Mutation trials on an antibody Fv against an S4 domain protein

The target is a bacterial RNA-binding S4 domain-containing protein: MEITIKDDFIKLGQALKLAGLVDSGVDAKFVIQDGQVKVNGEVDTRRGKKLYAGDTFEFEGTVVTVK

The starting Fv, numbered sequentially along each chain: VH: QVELVQSGAEVKKPGESLKISCKGSGYTFAKSAIGWVRQAPGKGLEWMGEIDVYNSNTEYSPSFQGQVTISADKSISTAYLQWSSLKASDTAMYYCARIMSVVDPGVYWGQGTLVTVSS VL: DIALTQPASVSGSPGQSITISCTGTSSNIGDFDDASWYQQHPGKAPKLMIYEVSKRPSGVSNRFSGSKSGNTASLTISGLQAEDEADYYCSSYDDDVNLDVFGGGTKLTVL

Co-folded model of the target and the binder:
């Protein structure tokens, strides 16, 4: 699965929402802070984590690549 | 019904310790976060910090880091705010709040605990 | 240390509409929809009026509405009533400090 960004980066919470894996930024905050999301293979608990083109994130078995 | 019941008013002297409590009921305490809010007399609301009860992570406002300790005991559905050495400037109303979770977006407030610190 | 900016006071007459602003940054109001509004009457605990920018909890009158544009959230109260006279606080989660932050509060007077 891929998402395309217009800016230099996208924040992890925005990326989850854009990918349709959560319904809101509040939902993203909860699951991220709970340790349910990996960035580039490692758990990241920051909703504001910046993702650049080529980065990947994973939630509930779905892997998403930022383009 | 979500309900937060705080411990009673406190009158203390500078240098004394204090631990106030906030007991939650009517929801799953372990799947929520509890925040503490200070309101000095005649002043606005300030978030002091919060505890994510699920993973026991705490976050403190920079102004309160090192000034207080926030904790929780899941077995009795209770969060705590604690000072090791009170100052007169700690005189305020203290509220606990159950912060929005994925399941329930509401924020629910305790009734407040008035802490008075005077010589 | 991060605070959201609100006017110190606003006023309106019964039946009018008023808007209270809350200006922050991208790290709190701008990037996500975490803005909330609380009403506080003297001697009472705050009451949640609006969450997630524009949503009303059960039991809150539809006279209260919320919105945002850029880094500014707004609370609008239509059909002002005497009981609306209170202090109003905005709040939002801030991704730089990983904690909620309050605005300074706005005293609403109904004349």

All structures and binding effects here are computed, not measured.

Trial 1. Under heavy N55Y + light E52L, the interface is predicted to become much weaker. Originally, heavy N55 hydrogen-bonds to the backbone of target Q33, and light E52 rests against target V26. The variant cannot be placed reliably, so its contacts offer no explanation. The starting design stays.

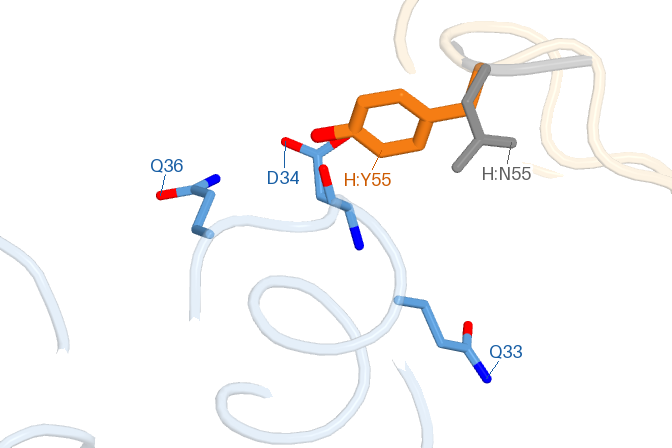
Heavy N55Y on the earlier pose, with the old side chain gray, the new one orange, and target Q33, D34 and Q36 blue. Each close-up shows one of several predicted models, with close polar atoms joined by dashes; the description keeps to bonds found in a majority of the models.

Trial 2. Heavy K31V + heavy N55S + light D34F seems very unfavorable to predicted binding, and is dropped. Heavy K31 has no stable contact to lose, but serine shortens the hydrogen-bonding heavy N55, and phenylalanine cannot keep light D34's salt bridge to target R47. Either loss could matter, though the new pose is uncertain.

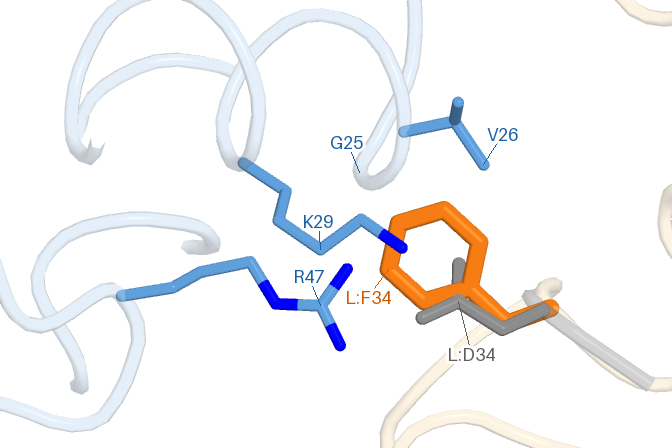
Light D34F on the earlier pose, with target G25, V26, K29 and R47.

Trial 3. The thing to know about light F32Y + light D33L is that it weakens the modelled interaction. Light F32 lies against target K11, G13, Q14 and R47, while light D33 pairs with target K17. The added hydroxyl or lost charge may be responsible, but no dependable pose emerges. Neither mutation is kept.

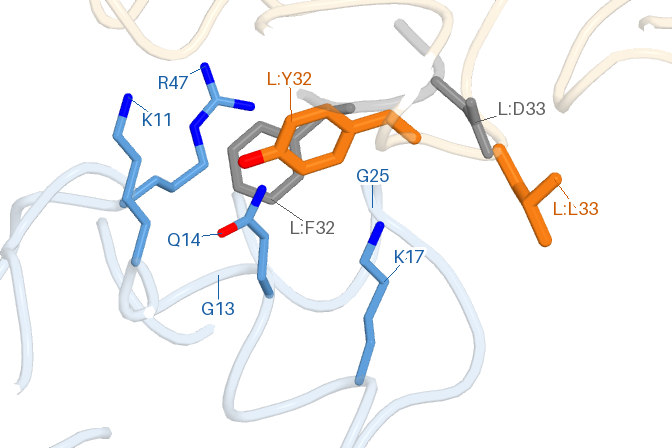
Light F32Y + light D33L, with target K11, G13, Q14, K17, G25 and R47.

Trial 4. As far as predicted binding goes, light D31Q + light D34I is highly detrimental. These aspartates form salt bridges with target K11 and R47, respectively. The variant's placement is unclear, but neutral side chains probably suit this basic patch less well. The starting design still stands.

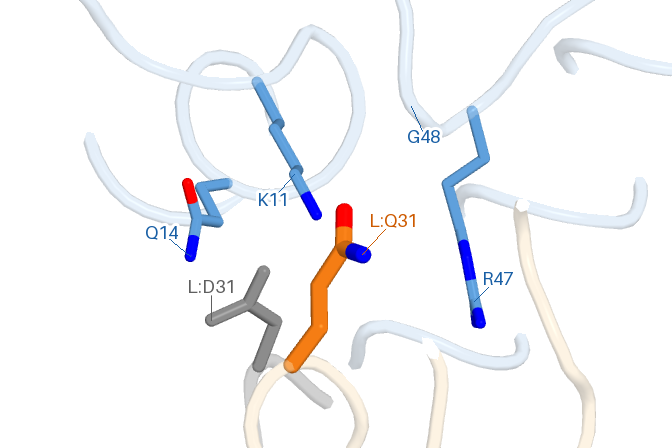
Light D31Q on the earlier pose, with target K11, Q14, R47 and G48.

Trial 5. Under heavy K31R + heavy D52N, the interface is expected to become stronger. Neither old residue contacts the target consistently. Now heavy R31 grazes target D34, and heavy N52 grazes target Q33 and D34. A longer cation and one less negative charge plausibly suit that aspartate, though their effects are not separated. This becomes the best design so far.

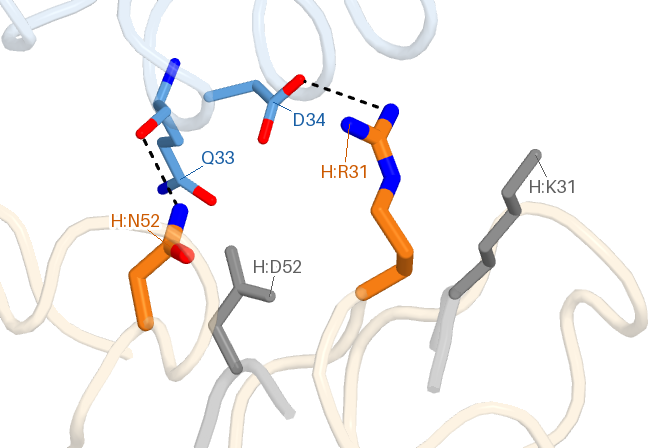
Heavy K31R + heavy D52N, with target Q33 and D34.

Trial 6. It seems that heavy R31N + heavy E59Y + light D95W, placed in the best design so far, is very unfavorable to computed binding. Light D95 pairs with target R47 and sits against target G48, where bulky, neutral tryptophan may fit poorly. Heavy R31 also loses its charge, while heavy E59 has no regular partner. The variant has no trustworthy pose and is discarded.

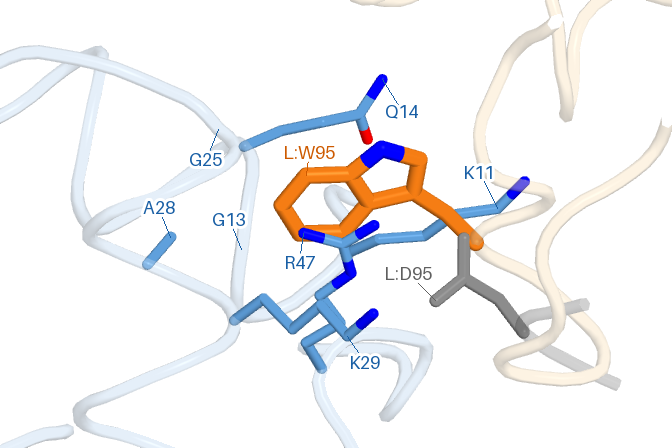
Light D95W, with target residues including K11, K29 and R47.

Trial 7. The main point about light E52S + light Y93D is that it greatly weakens the predicted interaction. Light Y93 lies against target K29 and Q33 and hydrogen-bonds to the latter, while light E52 meets target V26. Shorter side chains may not reach these partners, although the pose is unresolved. Both mutations are dropped.

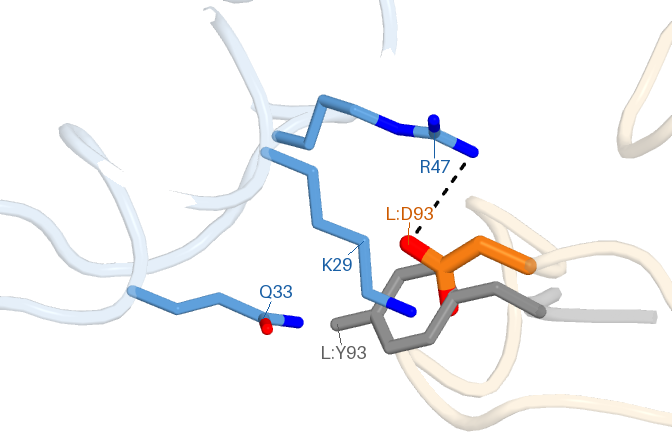
Light Y93D, with target K29, Q33 and R47.

Trial 8. For modelled binding, light D33M + light E52A + light Y93W is strongly detrimental. In the best design so far, light D33 only brushes target V26, which light E52 contacts more fully. Alanine trims that contact surface, and tryptophan lacks tyrosine's hydroxyl, possibly costing the bond to target Q33. Without a reliable pose this is conjecture. The trial 5 design stays.

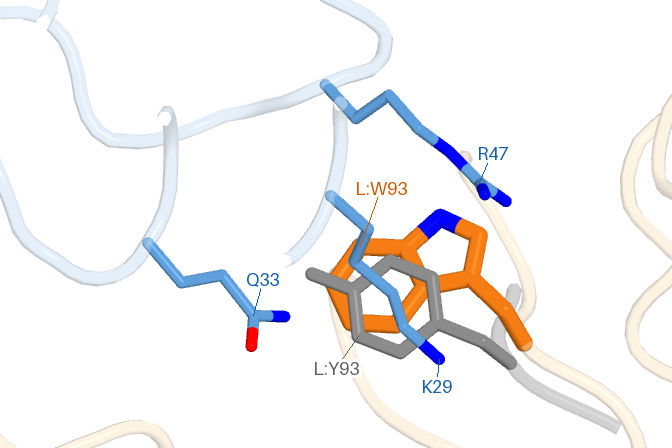
Light Y93W on the earlier pose, with target K29, Q33 and R47.

Trial 9. Under heavy A33S + heavy M100E + heavy P105F, the interface is predicted to become much stronger. Heavy F105 covers target V26 and F30, where proline made no lasting contact. Heavy E100 largely gives up methionine's contact with target F30, and heavy position 33 remains uninvolved. Elsewhere, heavy R31 gains a salt bridge to target D27, packing against target F30 and a backbone hydrogen bond to target D34, while light D34 loses a bridge to target K29. Burying the hydrophobic patch is a plausible cause, but no mutation is isolated. All three are carried forward.

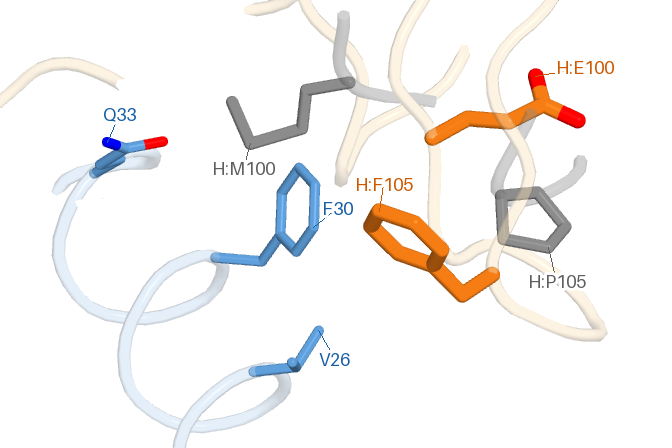
Heavy M100E + heavy P105F, with target V26, F30 and Q33.

Trial 10. Heavy R31D + heavy Y54K + heavy I99L appears unfavorable to predicted binding. Heavy K54 turns tyrosine's packing against target D34 into a salt bridge. However, heavy D31 loses all of arginine's contacts, perhaps repelled by target D27 and D34. Heavy L99 no longer brushes target F30, heavy F105 loses its packing, and heavy N55 loses a bond to the backbone of target D34. The trial 9 design stays.

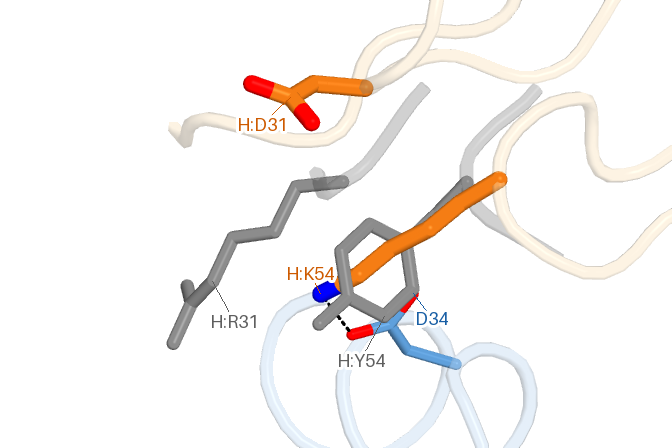
Heavy R31D + heavy Y54K beside target D34, with the old binder laid onto the new pose.

Trial 11. What matters about heavy S32L + heavy N52R + heavy Y54K is that it sharply weakens the computed interaction. Heavy N52's hydrogen bond to target D34 gives way to glancing contacts, and heavy L32 loses serine's faint touch on target F30. Heavy K54 still meets target D34, but heavy R31 loses its bonds to target D27 and D34. Extra positive charge apparently cannot replace well-placed bonds. Nothing is kept.

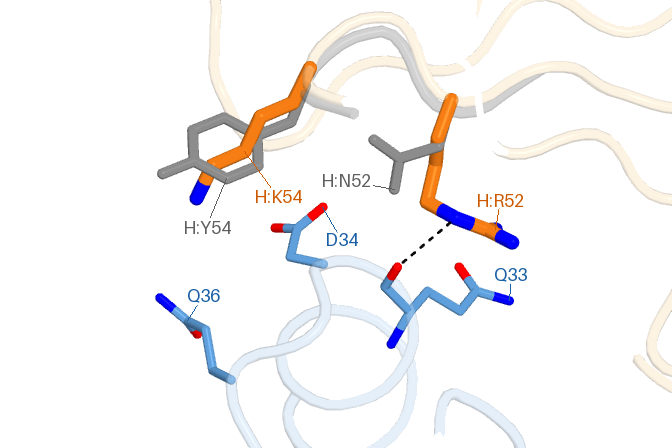
Heavy N52R + heavy Y54K, with target Q33, D34 and Q36.

Trial 12. As far as expected binding goes, heavy R31Y + light F32P is very detrimental. Heavy Y31 holds none of arginine's contacts. Light F32 spans target G13, Q14, K17, G25 and R47, whereas proline merely skims target G25. Both chains lose apparent anchors, and gains such as light D34 bridging to target K29 do not compensate. The pair is dropped.

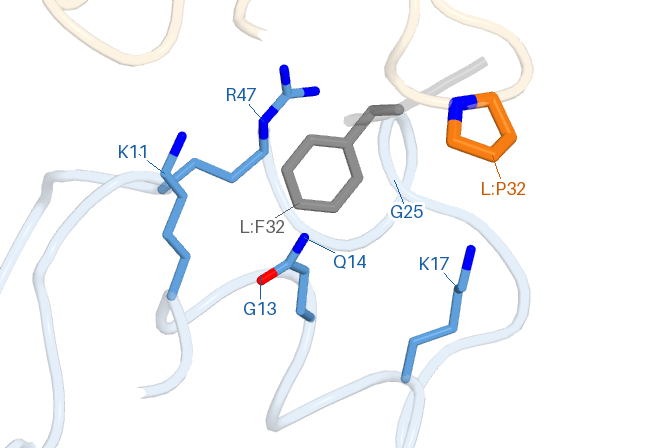
Light F32P, with target K11, G13, Q14, K17, G25 and R47.

Trial 13. Under heavy R31Q + light D31E + light F32L, the modelled interface becomes far weaker. Heavy Q31 disengages, and light L32 keeps most of the ring's partners but not target K17. Light E31 retains its charge yet loses the salt bridge to target K11, suggesting that length matters here. Light D96 pairs with that lysine instead. The mutations are discarded.

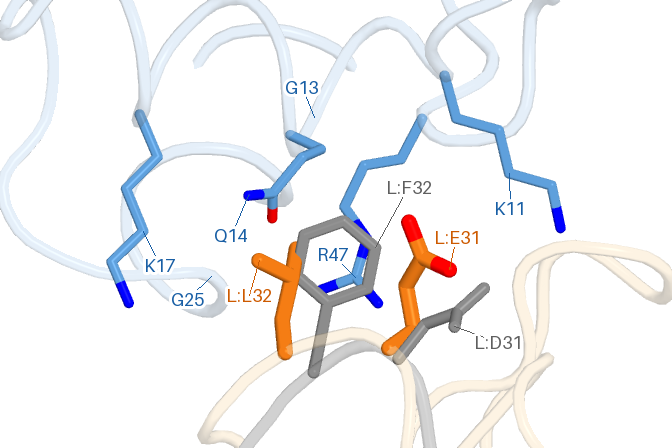
Light D31E + light F32L, with target K11, G13, Q14, K17, G25 and R47.

Trial 14. It seems that heavy N52V + light F32H + light E52Y is unfavorable to predicted binding. The pose shifts, and heavy V52 meets target T45 instead of hydrogen-bonding to target D34. Light H32 retains only target G25 and R47, while light Y52 stays on target V26. Heavy R31 moves its salt bridge from target D27 to D34 and leaves target F30. The rearrangement obscures individual effects, and the variant is set aside.

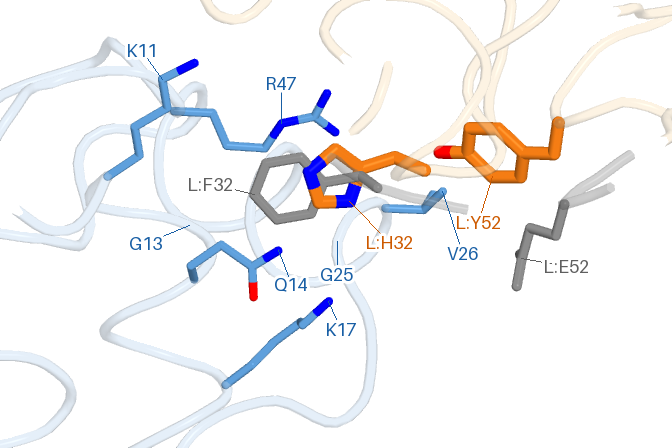
Light F32H + light E52Y, with target residues including G25, V26 and R47.

Trial 15. The thing to know about heavy S32K + light F32Y + light D34Q is that it greatly weakens the modelled interaction. Heavy S32 only skims target F30, but light F32 packs broadly and light D34 pairs with target R47. Disturbing these two may be costly, though no clear pose confirms it. The trial 9 design stays.

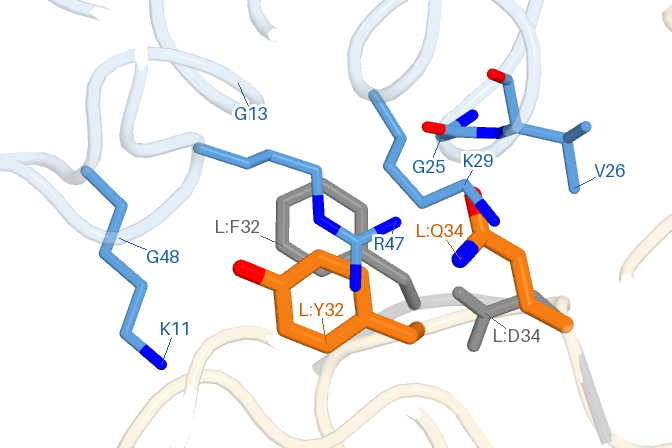
Light F32Y + light D34Q on the earlier pose, with target residues including G13, G25, K29 and R47.

Trial 16. For computed binding, heavy I99E + light D34E is highly detrimental. Heavy E99 bridges to target K29 and packs against target F30, which isoleucine only brushed, and light E34 keeps the bridge to target R47. These local contacts do not explain the decline. The likelier cause is that heavy R31 loses its hold on target D27, F30 and D34. Neither mutation is kept.

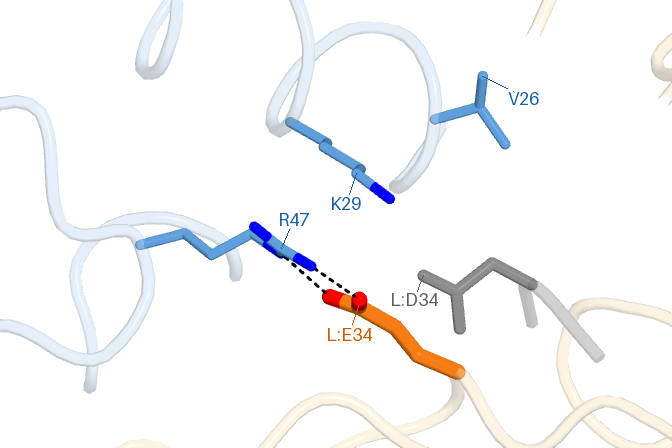
Light D34E, with target V26, K29 and R47.

Trial 17. Under heavy R31M + heavy E100G, the interface is predicted to become much weaker. Methionine is long but uncharged, and keeps none of arginine's contacts. Heavy position 100 remains marginal at target F30, while heavy Y54 leaves target D34 and heavy F105 leaves target V26. Losing arginine probably matters, though glycine may also loosen the loop. Both are dropped.

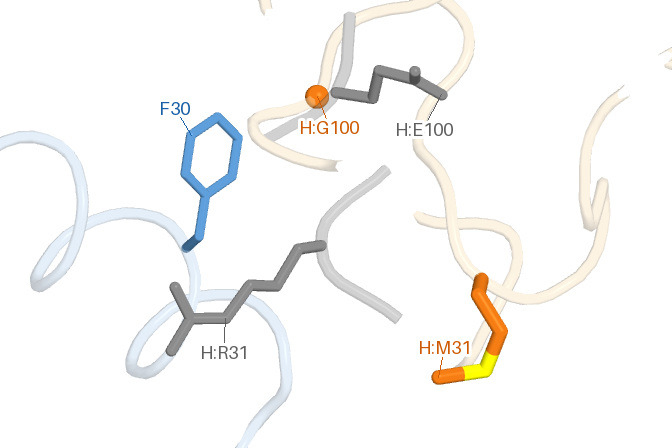
Heavy R31M + heavy E100G beside target F30, with the old binder laid onto the new pose.

The overall best is the trial 9 design, carrying heavy K31R + A33S + D52N + M100E + P105F with an unchanged light chain. Its interface is modelled with confidence, and it is predicted to bind far better than the start.

Final sequence: VH: QVELVQSGAEVKKPGESLKISCKGSGYTFARSSIGWVRQAPGKGLEWMGEINVYNSNTEYSPSFQGQVTISADKSISTAYLQWSSLKASDTAMYYCARIESVVDFGVYWGQGTLVTVSS VL: DIALTQPASVSGSPGQSITISCTGTSSNIGDFDDASWYQQHPGKAPKLMIYEVSKRPSGVSNRFSGSKSGNTASLTISGLQAEDEADYYCSSYDDDVNLDVFGGGTKLTVL

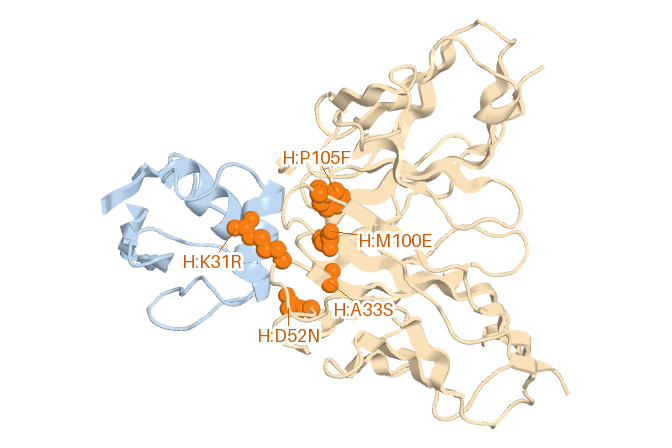
The final complex, with the target pale blue, the binder pale orange and side chains that differ from the start as orange spheres.

On the heavy chain, the predictions favor arginine at position 31, reaching target D27, F30 and D34, and phenylalanine at 105, covering target V26 and F30. Around target Q33 and D34, they favor the neutral hydrogen-bonding amides of heavy N52 and N55, with packing from heavy Y54.

On the light chain, they favor short acids at 31, 34 and 95, facing the basic patch of target K11 and R47. Light F32 supplies a broad aromatic surface, light Y93 engages target K29 and Q33, and light E52 rests on target V26.

The predictions argue against replacing heavy R31 or light F32, neutralizing or lengthening those light-chain aspartates, and crowding more cations around target D34. A new salt bridge is a poor trade when established contacts are lost with it. Because every trial combines mutations, these preferences for single positions remain inferences.